# Fitting a minibinder to a fungal Eka-like protein

How do you grip a surface made largely of loops? This site on a fungal Eka-like protein mixed backbone groups and charged side chains with hydrophobic ones, so a binder had to cover greasy patches without leaving polar atoms stranded.

The target sequence: MTGAKPANCLNALGGQLKKWSSNPVTGYYRNGFCQVGPDDIGNHSVAATLSDPFLDFTASRGNNLRSIGLKAGCKWCLCAARWREAFEFAKSQSLSSNDTINNNPIVPRVNLNATNIKALDVVKLEELRGFADDA

The starting minibinder, 78 residues long: GESEEEEEEEKEKILKMVEGNPELKAMLENLREEYRREGRMTPELRKKVREFKKKFSYNTDYGPPISMEVMKKVLGSR

Predicted complex (target, then binder):
Amino acid sequence: MTGAKPANCLNALGGQLKKWSSNPVTGYYRNGFCQVGPDDIGNHSVAATLSDPFLDFTASRGNNLRSIGLKAGCKWCLCAARWREAFEFAKSQSLSSNDTINNNPIVPRVNLNATNIKALDVVKLEELRGFADDA
Amino acid sequence: GESEEEEEEEKEKILKMVEGNPELKAMLENLREEYRREGRMTPELRKKVREFKKKFSYNTDYGPPISMEVMKKVLGSR
Repeated sequence: MTGAKPANCLNALGGQLKKWSSNPVTGYYRNGFCQVGPDDIGNHSVAATLSDPFLDFTASRGNNLRSIGLKAGCKWCLCAARWREAFEFAKSQSLSSNDTINNNPIVPRVNLNATNIKALDVVKLEELRGFADDA
Repeated sequence: GESEEEEEEEKEKILKMVEGNPELKAMLENLREEYRREGRMTPELRKKVREFKKKFSYNTDYGPPISMEVMKKVLGSR
């Protein structure tokens, strides 16, 4: 497959992309990795842990993940724009507090070692760090 | 998806994701009408299907690439 070979192998920290989940099996190519190839124009790069507030929020925006069997606690490779959408909504609710936005349950927690570097085409690394459970 | 059952399940997941998105729903309705009228996947319809797949991928977290076989099931269902 042609696509950006380094991008398919690199995480958001510039290291080797780690597998995110085999149960549920996730990733655009359903191989457990948040790999982004040329045909994944949605950029399903963000290694997230789903929450009920996020599931409710993203369903209200046309992305009903529960309808395909996902629930809170599931690890999922999210479309980066959907993660950004939740982040921007949380930011609009917070007038000035980084603590408020970083603790907003609507925004999924992420794993940077399992998040593809292509996520940085859509969101800033510092924004993801605020919700990271790892590095 | 190898089996007919897996393709049917994948189709249903796609339809559920589309139902929650008015723009995708409208695009799909137009594609279905054209598919019914043409009776086959014409080159022009294939281009429109490609645009639908791009917008679907961009607007949903349904990850798998939609195969042509699944896409035909989606276009042929009511």

Every structure, gain, loss and tie here was estimated by computation, not measured. Each mutant was built from, and compared with, the best binder so far, the working design.

## Asp61Gly

We begin in a binder loop. Asp61 hydrogen-bonded to target Asn63 and the Cys79 backbone, while its own backbone bonded to Asn63 and Trp76. It also lay against target Leu65 and Leu78.

With glycine there, the modelled interface deteriorated. No reliable binding pose emerged, perhaps because glycine both removed the side-chain bonds and loosened the loop.

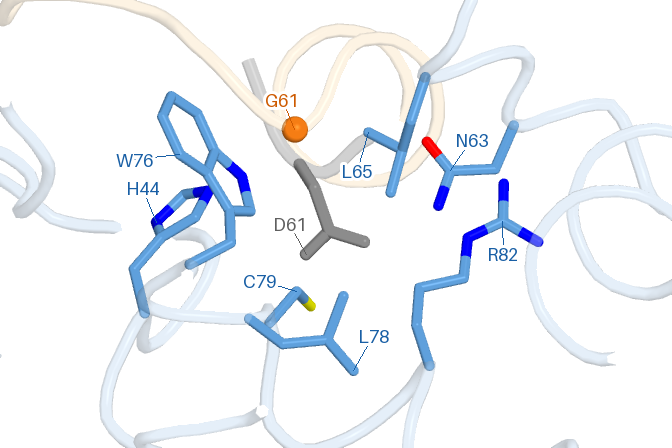
Asp61Gly near target Asn63, Trp76 and Cys79, with the old side chain gray, the new residue orange and target residues blue. The close-ups each come from a single predicted structure, whose polar contacts are dashed; the discussion ignores those that don't recur across predictions.

## Asn59Ala

Asn59, in the binder's third helix, bonded to target Arg82 through its backbone. Trimming it to alanine improved the modelled interface greatly, and this became the working design.

That bond survived, and binder Ser57 gained a backbone bond to target His44. Binder Tyr62 and Pro65 now met target Ile68 and Tyr29, respectively. The smaller side chain probably let this whole stretch settle.

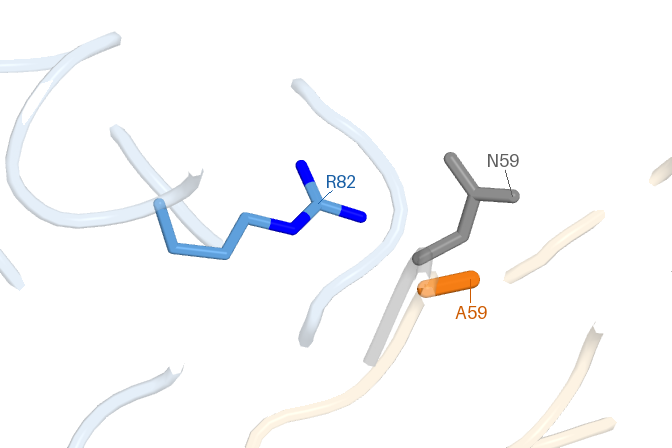
Asn59Ala beside target Arg82.

## Lys13Met and Pro64Gly

Lys13, in the binder's first helix, touched target Ile68, while Pro64, in the loop, rested on target Arg30. The modelled interface improved with these two swaps, and both were carried forward.

Met13 stayed on Ile68, and Gly64 only grazed target Tyr28. Binder Lys16 reached Ile68, Met17 reached target Leu65, and the Tyr62 backbone bonded to Arg30. Methionine may have suited its hydrophobic neighbour, or glycine may have freed the loop; neither was tested alone.

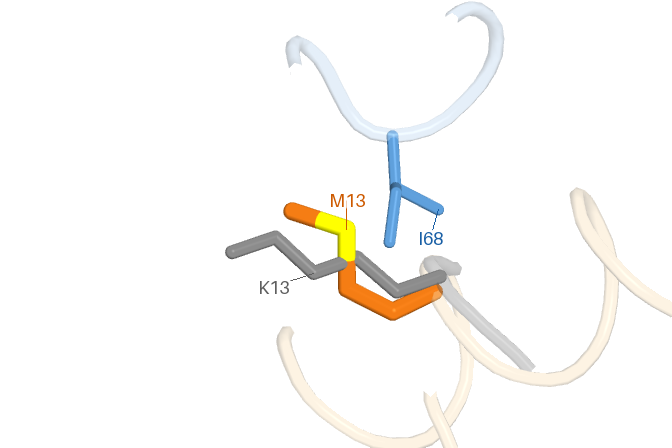
Lys13Met beside target Ile68.

## Asn21His and Ala59Met

Binder loop residue Asn21 touched target Gly62 and bonded to its backbone, while Ala59 held the backbone bond to target Arg82. When they became histidine and methionine, the modelled interface deteriorated sharply.

Both kept those contacts, but binder Met17 lost target Asn63 and Asn64, and Lys16 lost target Ile68. Excess bulk at 59 would fit the alanine result, although the histidine could equally have been responsible.

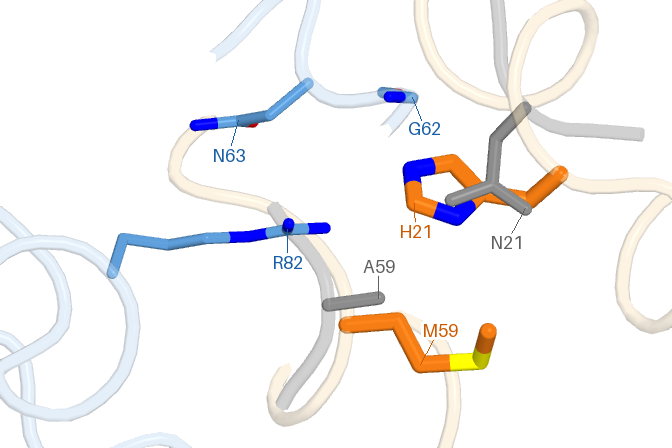
Asn21His and Ala59Met with target Gly62, Asn63 and Arg82.

## Asn30Glu

Asn30, in the binder's second helix, had no lasting contact with the target. Glutamate left the modelled interface essentially unchanged. It found no partner either, presumably lying too far away to matter, and the working design kept asparagine.

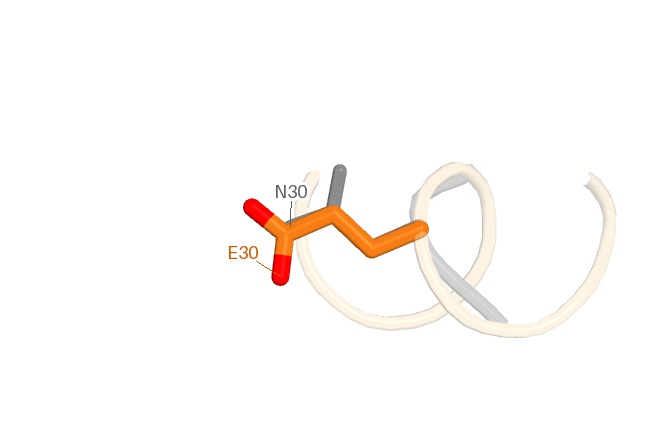
Asn30Glu, with no target residue near enough to draw.

## Gly63Ser

Back in the loop, binder Gly63 made a backbone hydrogen bond to target Arg30. The modelled interface deteriorated when serine took its place.

Serine leaned on target Tyr28 and His44, but the Arg30 bond was gone. Even a small side chain may have turned the backbone away from its partner.

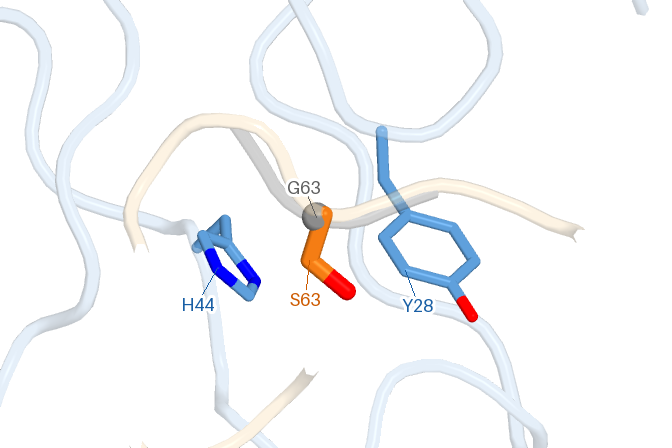
Gly63Ser with target Tyr28 and His44.

## Tyr58Glu

Tyr58, in the binder's third helix, merely brushed target Ile41, Gly42, Cys79 and Ala81. Glutamate improved the modelled interface and joined the working design.

Glu58 settled against Ile41, although binder Lys16 and Tyr62 lost some packing. Perhaps a slimmer, flexible chain fitted better than a ring that had found little to rest on.

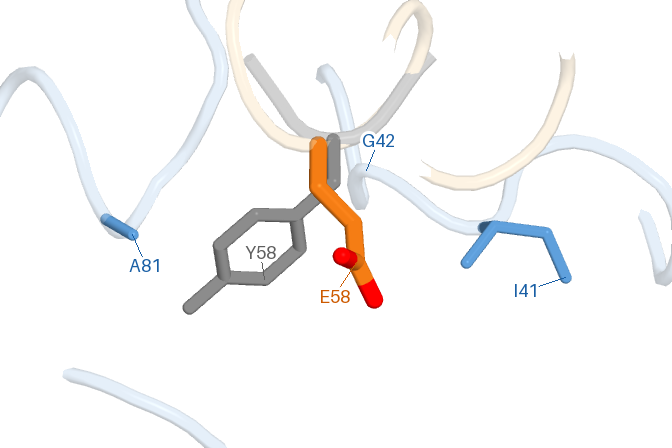
Tyr58Glu near target Ile41, Gly42 and Ala81.

## Lys54Glu

One helical turn away, binder Lys54 also lay against target Ile41. Reversing its charge made little difference to the modelled interface, so lysine stayed.

Glutamate kept the contact, suggesting that the carbon chain mattered more than the charge. Binder Tyr62 and Pro65 gained packing, while Ser57 lost its bond to target His44.

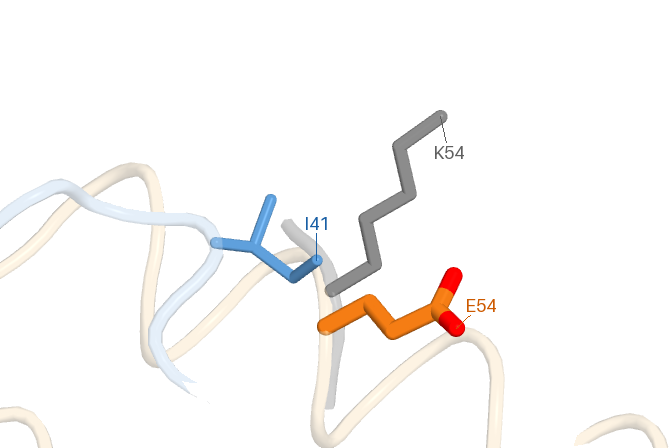
Lys54Glu beside target Ile41.

## Asp61Thr

Binder Asp61 still held its hydrogen bonds to target Asn63, Trp76 and Cys79, and by now also touched Arg82. With threonine, the modelled interface deteriorated severely.

The mutant could not be placed on the target with confidence. A neutral, branched side chain probably could not reproduce the bonding geometry of the carboxylate.

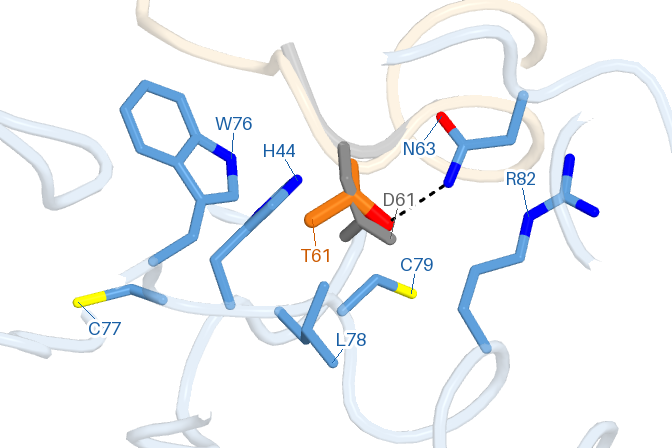
Asp61Thr among target Asn63, Trp76, Cys79 and Arg82.

## Lys54Leu

What about a purely hydrophobic side chain where binder Lys54 met target Ile41? The modelled interface held steady, and leucine was not adopted.

It touched Ile41 too, with the same shifts elsewhere as glutamate. Extra hydrophobicity apparently added nothing to what lysine's methylene groups supplied.

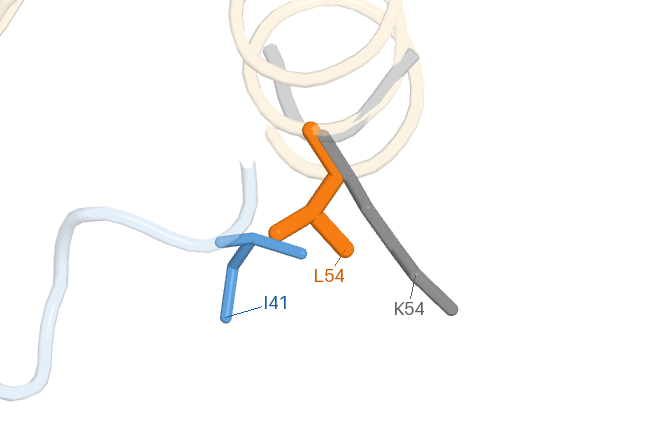
Lys54Leu beside target Ile41.

## Pro65Tyr

Pro65, in the binder's loop, rested on target Tyr28. Swapping in tyrosine left the modelled interface about level, so proline remained.

Tyrosine touched target Tyr28 and Asp39, and both it and binder Gly63 formed backbone-to-backbone bonds with Tyr28. The contacts did not explain why these additions brought no benefit.

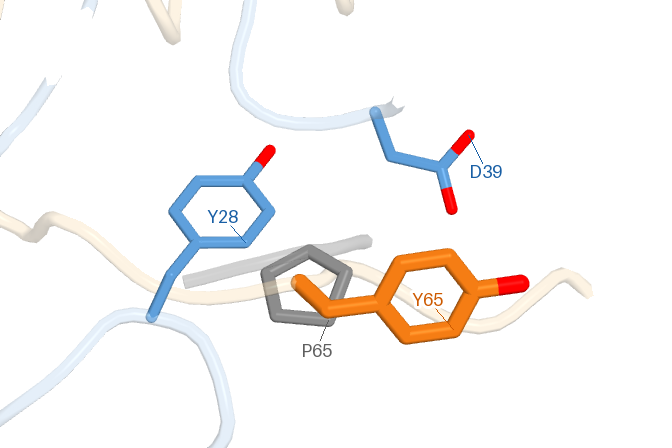
Pro65Tyr with target Tyr28 and Asp39.

## Ser57Ala and Asp61Asn

Ser57, in the binder's third helix, bonded through its hydroxyl to the target's Gly42 backbone, and through its backbone to His44. Binder Asp61 held its network around target Asn63 and Cys79. Together, the swaps made the modelled interface deteriorate steeply.

Ala57 lost both bonds and touched target Ile41 instead. Asn61 kept its backbone bonds and most packing, but neither side-chain bond, and binder Met17 lost target Leu65. The missing hydrogen bonds were the likely cause, though neither swap's share could be separated.

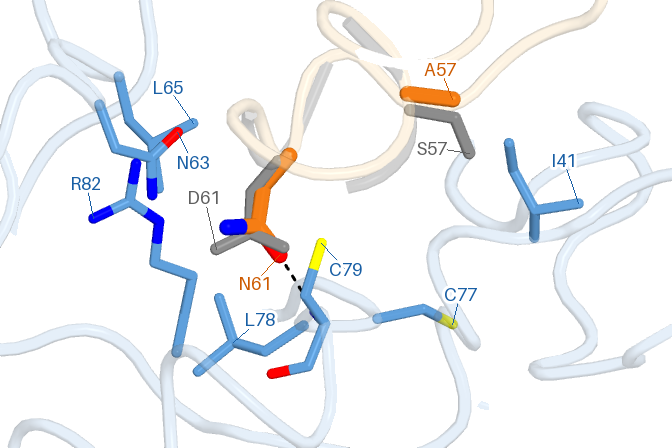
Ser57Ala and Asp61Asn with target Ile41, Asn63 and Cys79.

## Glu58Gln

Binder Glu58 lay on target Ile41, and glutamine offered a similar shape without the charge. The modelled interface scarcely changed, and glutamate was retained.

Gln58 kept the contact, while binder Tyr62 and Pro65 gained packing and Ser57 lost its backbone bond. The negative charge seemed dispensable.

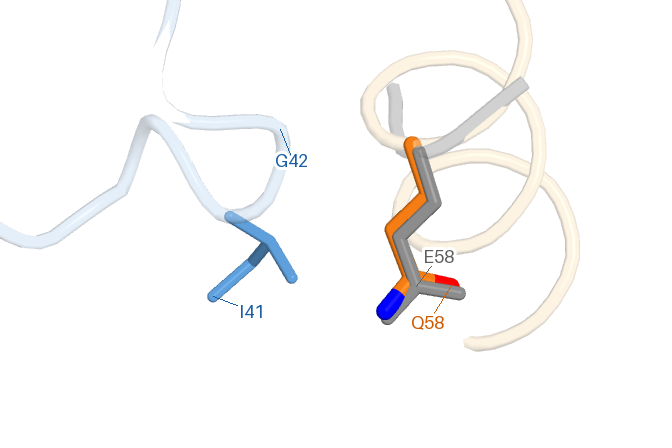
Glu58Gln near target Ile41 and Gly42.

## Glu58Lys

Next, the same glutamate beside target Ile41 became a positive lysine. The modelled interface was again much the same, and the working design stood.

Lys58 met Ile41 while binder Lys54 let go of it; the other shifts matched glutamine's. With three charge states performing alike, the earlier gain probably came from trading tyrosine for a flexible chain.

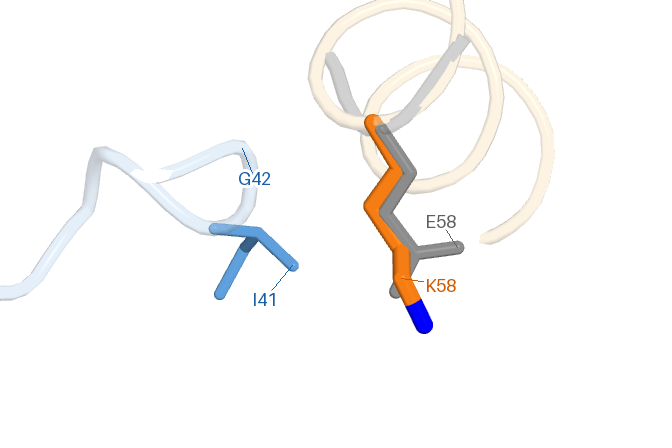
Glu58Lys near target Ile41 and Gly42.

## Thr60Ala

Thr60, in the binder's loop, bonded to target His44 through its backbone. On shortening it to alanine, the modelled interface deteriorated.

That bond persisted, Ser57 lost its own to His44, and binder Lys16 and Tyr62 gained packing. Similar shifts had been harmless elsewhere, so the contacts gave no clear explanation. Threonine may have helped shape the loop.

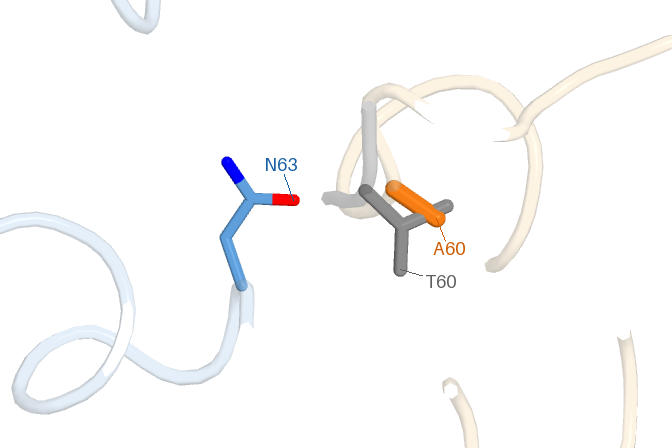
Thr60Ala near target Asn63.

## Ser57Trp and Gly64Ala

Both swaps added bulk, at binder Ser57, which bonded to target Gly42 and His44, and at Gly64, which skimmed target Tyr28 and Arg30. The modelled interface deteriorated greatly.

Trp57 traded both bonds for contact with target Ile41, while Ala64 remained as peripheral as glycine. That cast suspicion on the tryptophan, without isolating it.

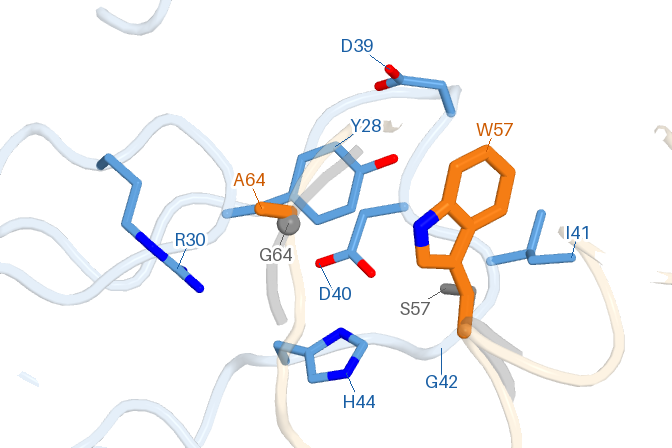
Ser57Trp and Gly64Ala with target Tyr28, Arg30, Ile41, Gly42 and His44.

## Lys16Thr and Asp61Tyr

Lys16, in the binder's first helix, touched target Ser67, while Asp61 bonded to target Asn63, Trp76 and Cys79. With threonine and tyrosine in their places, the modelled interface deteriorated drastically.

No dependable pose remained. The ring probably could not fit aspartate's niche, although Thr16 may also have contributed.

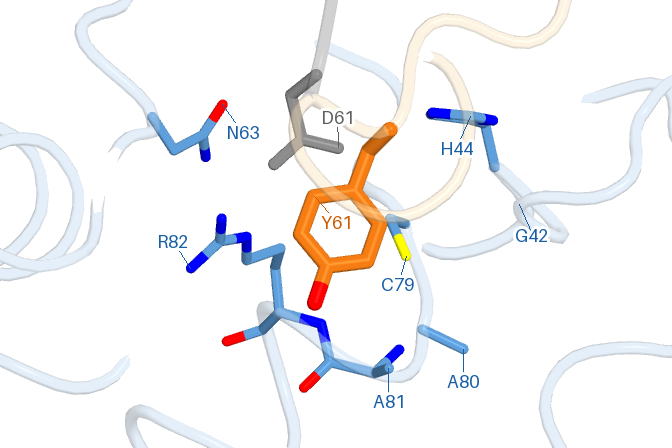
Asp61Tyr, laid onto the earlier design's pose, near target His44, Asn63, Cys79 and Arg82.

## What this target wants from a binder

The best design carried Lys13Met, Tyr58Glu, Asn59Ala and Pro64Gly. Its modelled interface was confidently predicted and had improved greatly over the start.

The final sequence: GESEEEEEEEKEMILKMVEGNPELKAMLENLREEYRREGRMTPELRKKVREFKKKFSEATDYGGPISMEVMKKVLGSR

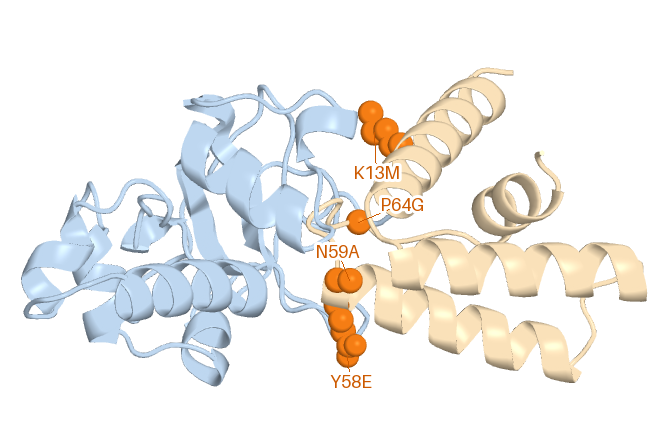
The final complex, with the target pale blue, the binder pale orange and side chains that differ from the start as orange spheres.

The predictions favored a binder whose residues 57 to 63 laid hydrogen bonds, many from the backbone, across target Arg30, Gly42, His44, Asn63, Trp76, Cys79 and Arg82. Above all, they favored aspartate at binder position 61: every mutant lacking it fared worse. Around it they preferred alanine at 59, threonine at 60, glycine at 63 and, judging only from paired swaps, serine at 57.

On the flanks, binder Met13 and Met17 covered the target's hydrophobic Leu65 and Ile68 patch. Binder positions 54 and 58 accepted flexible chains of either charge against target Ile41. What the predictions argued against was replacing Asp61, keeping tyrosine at 58, adding a side chain at 63 and, less certainly, crowding 57 or 59.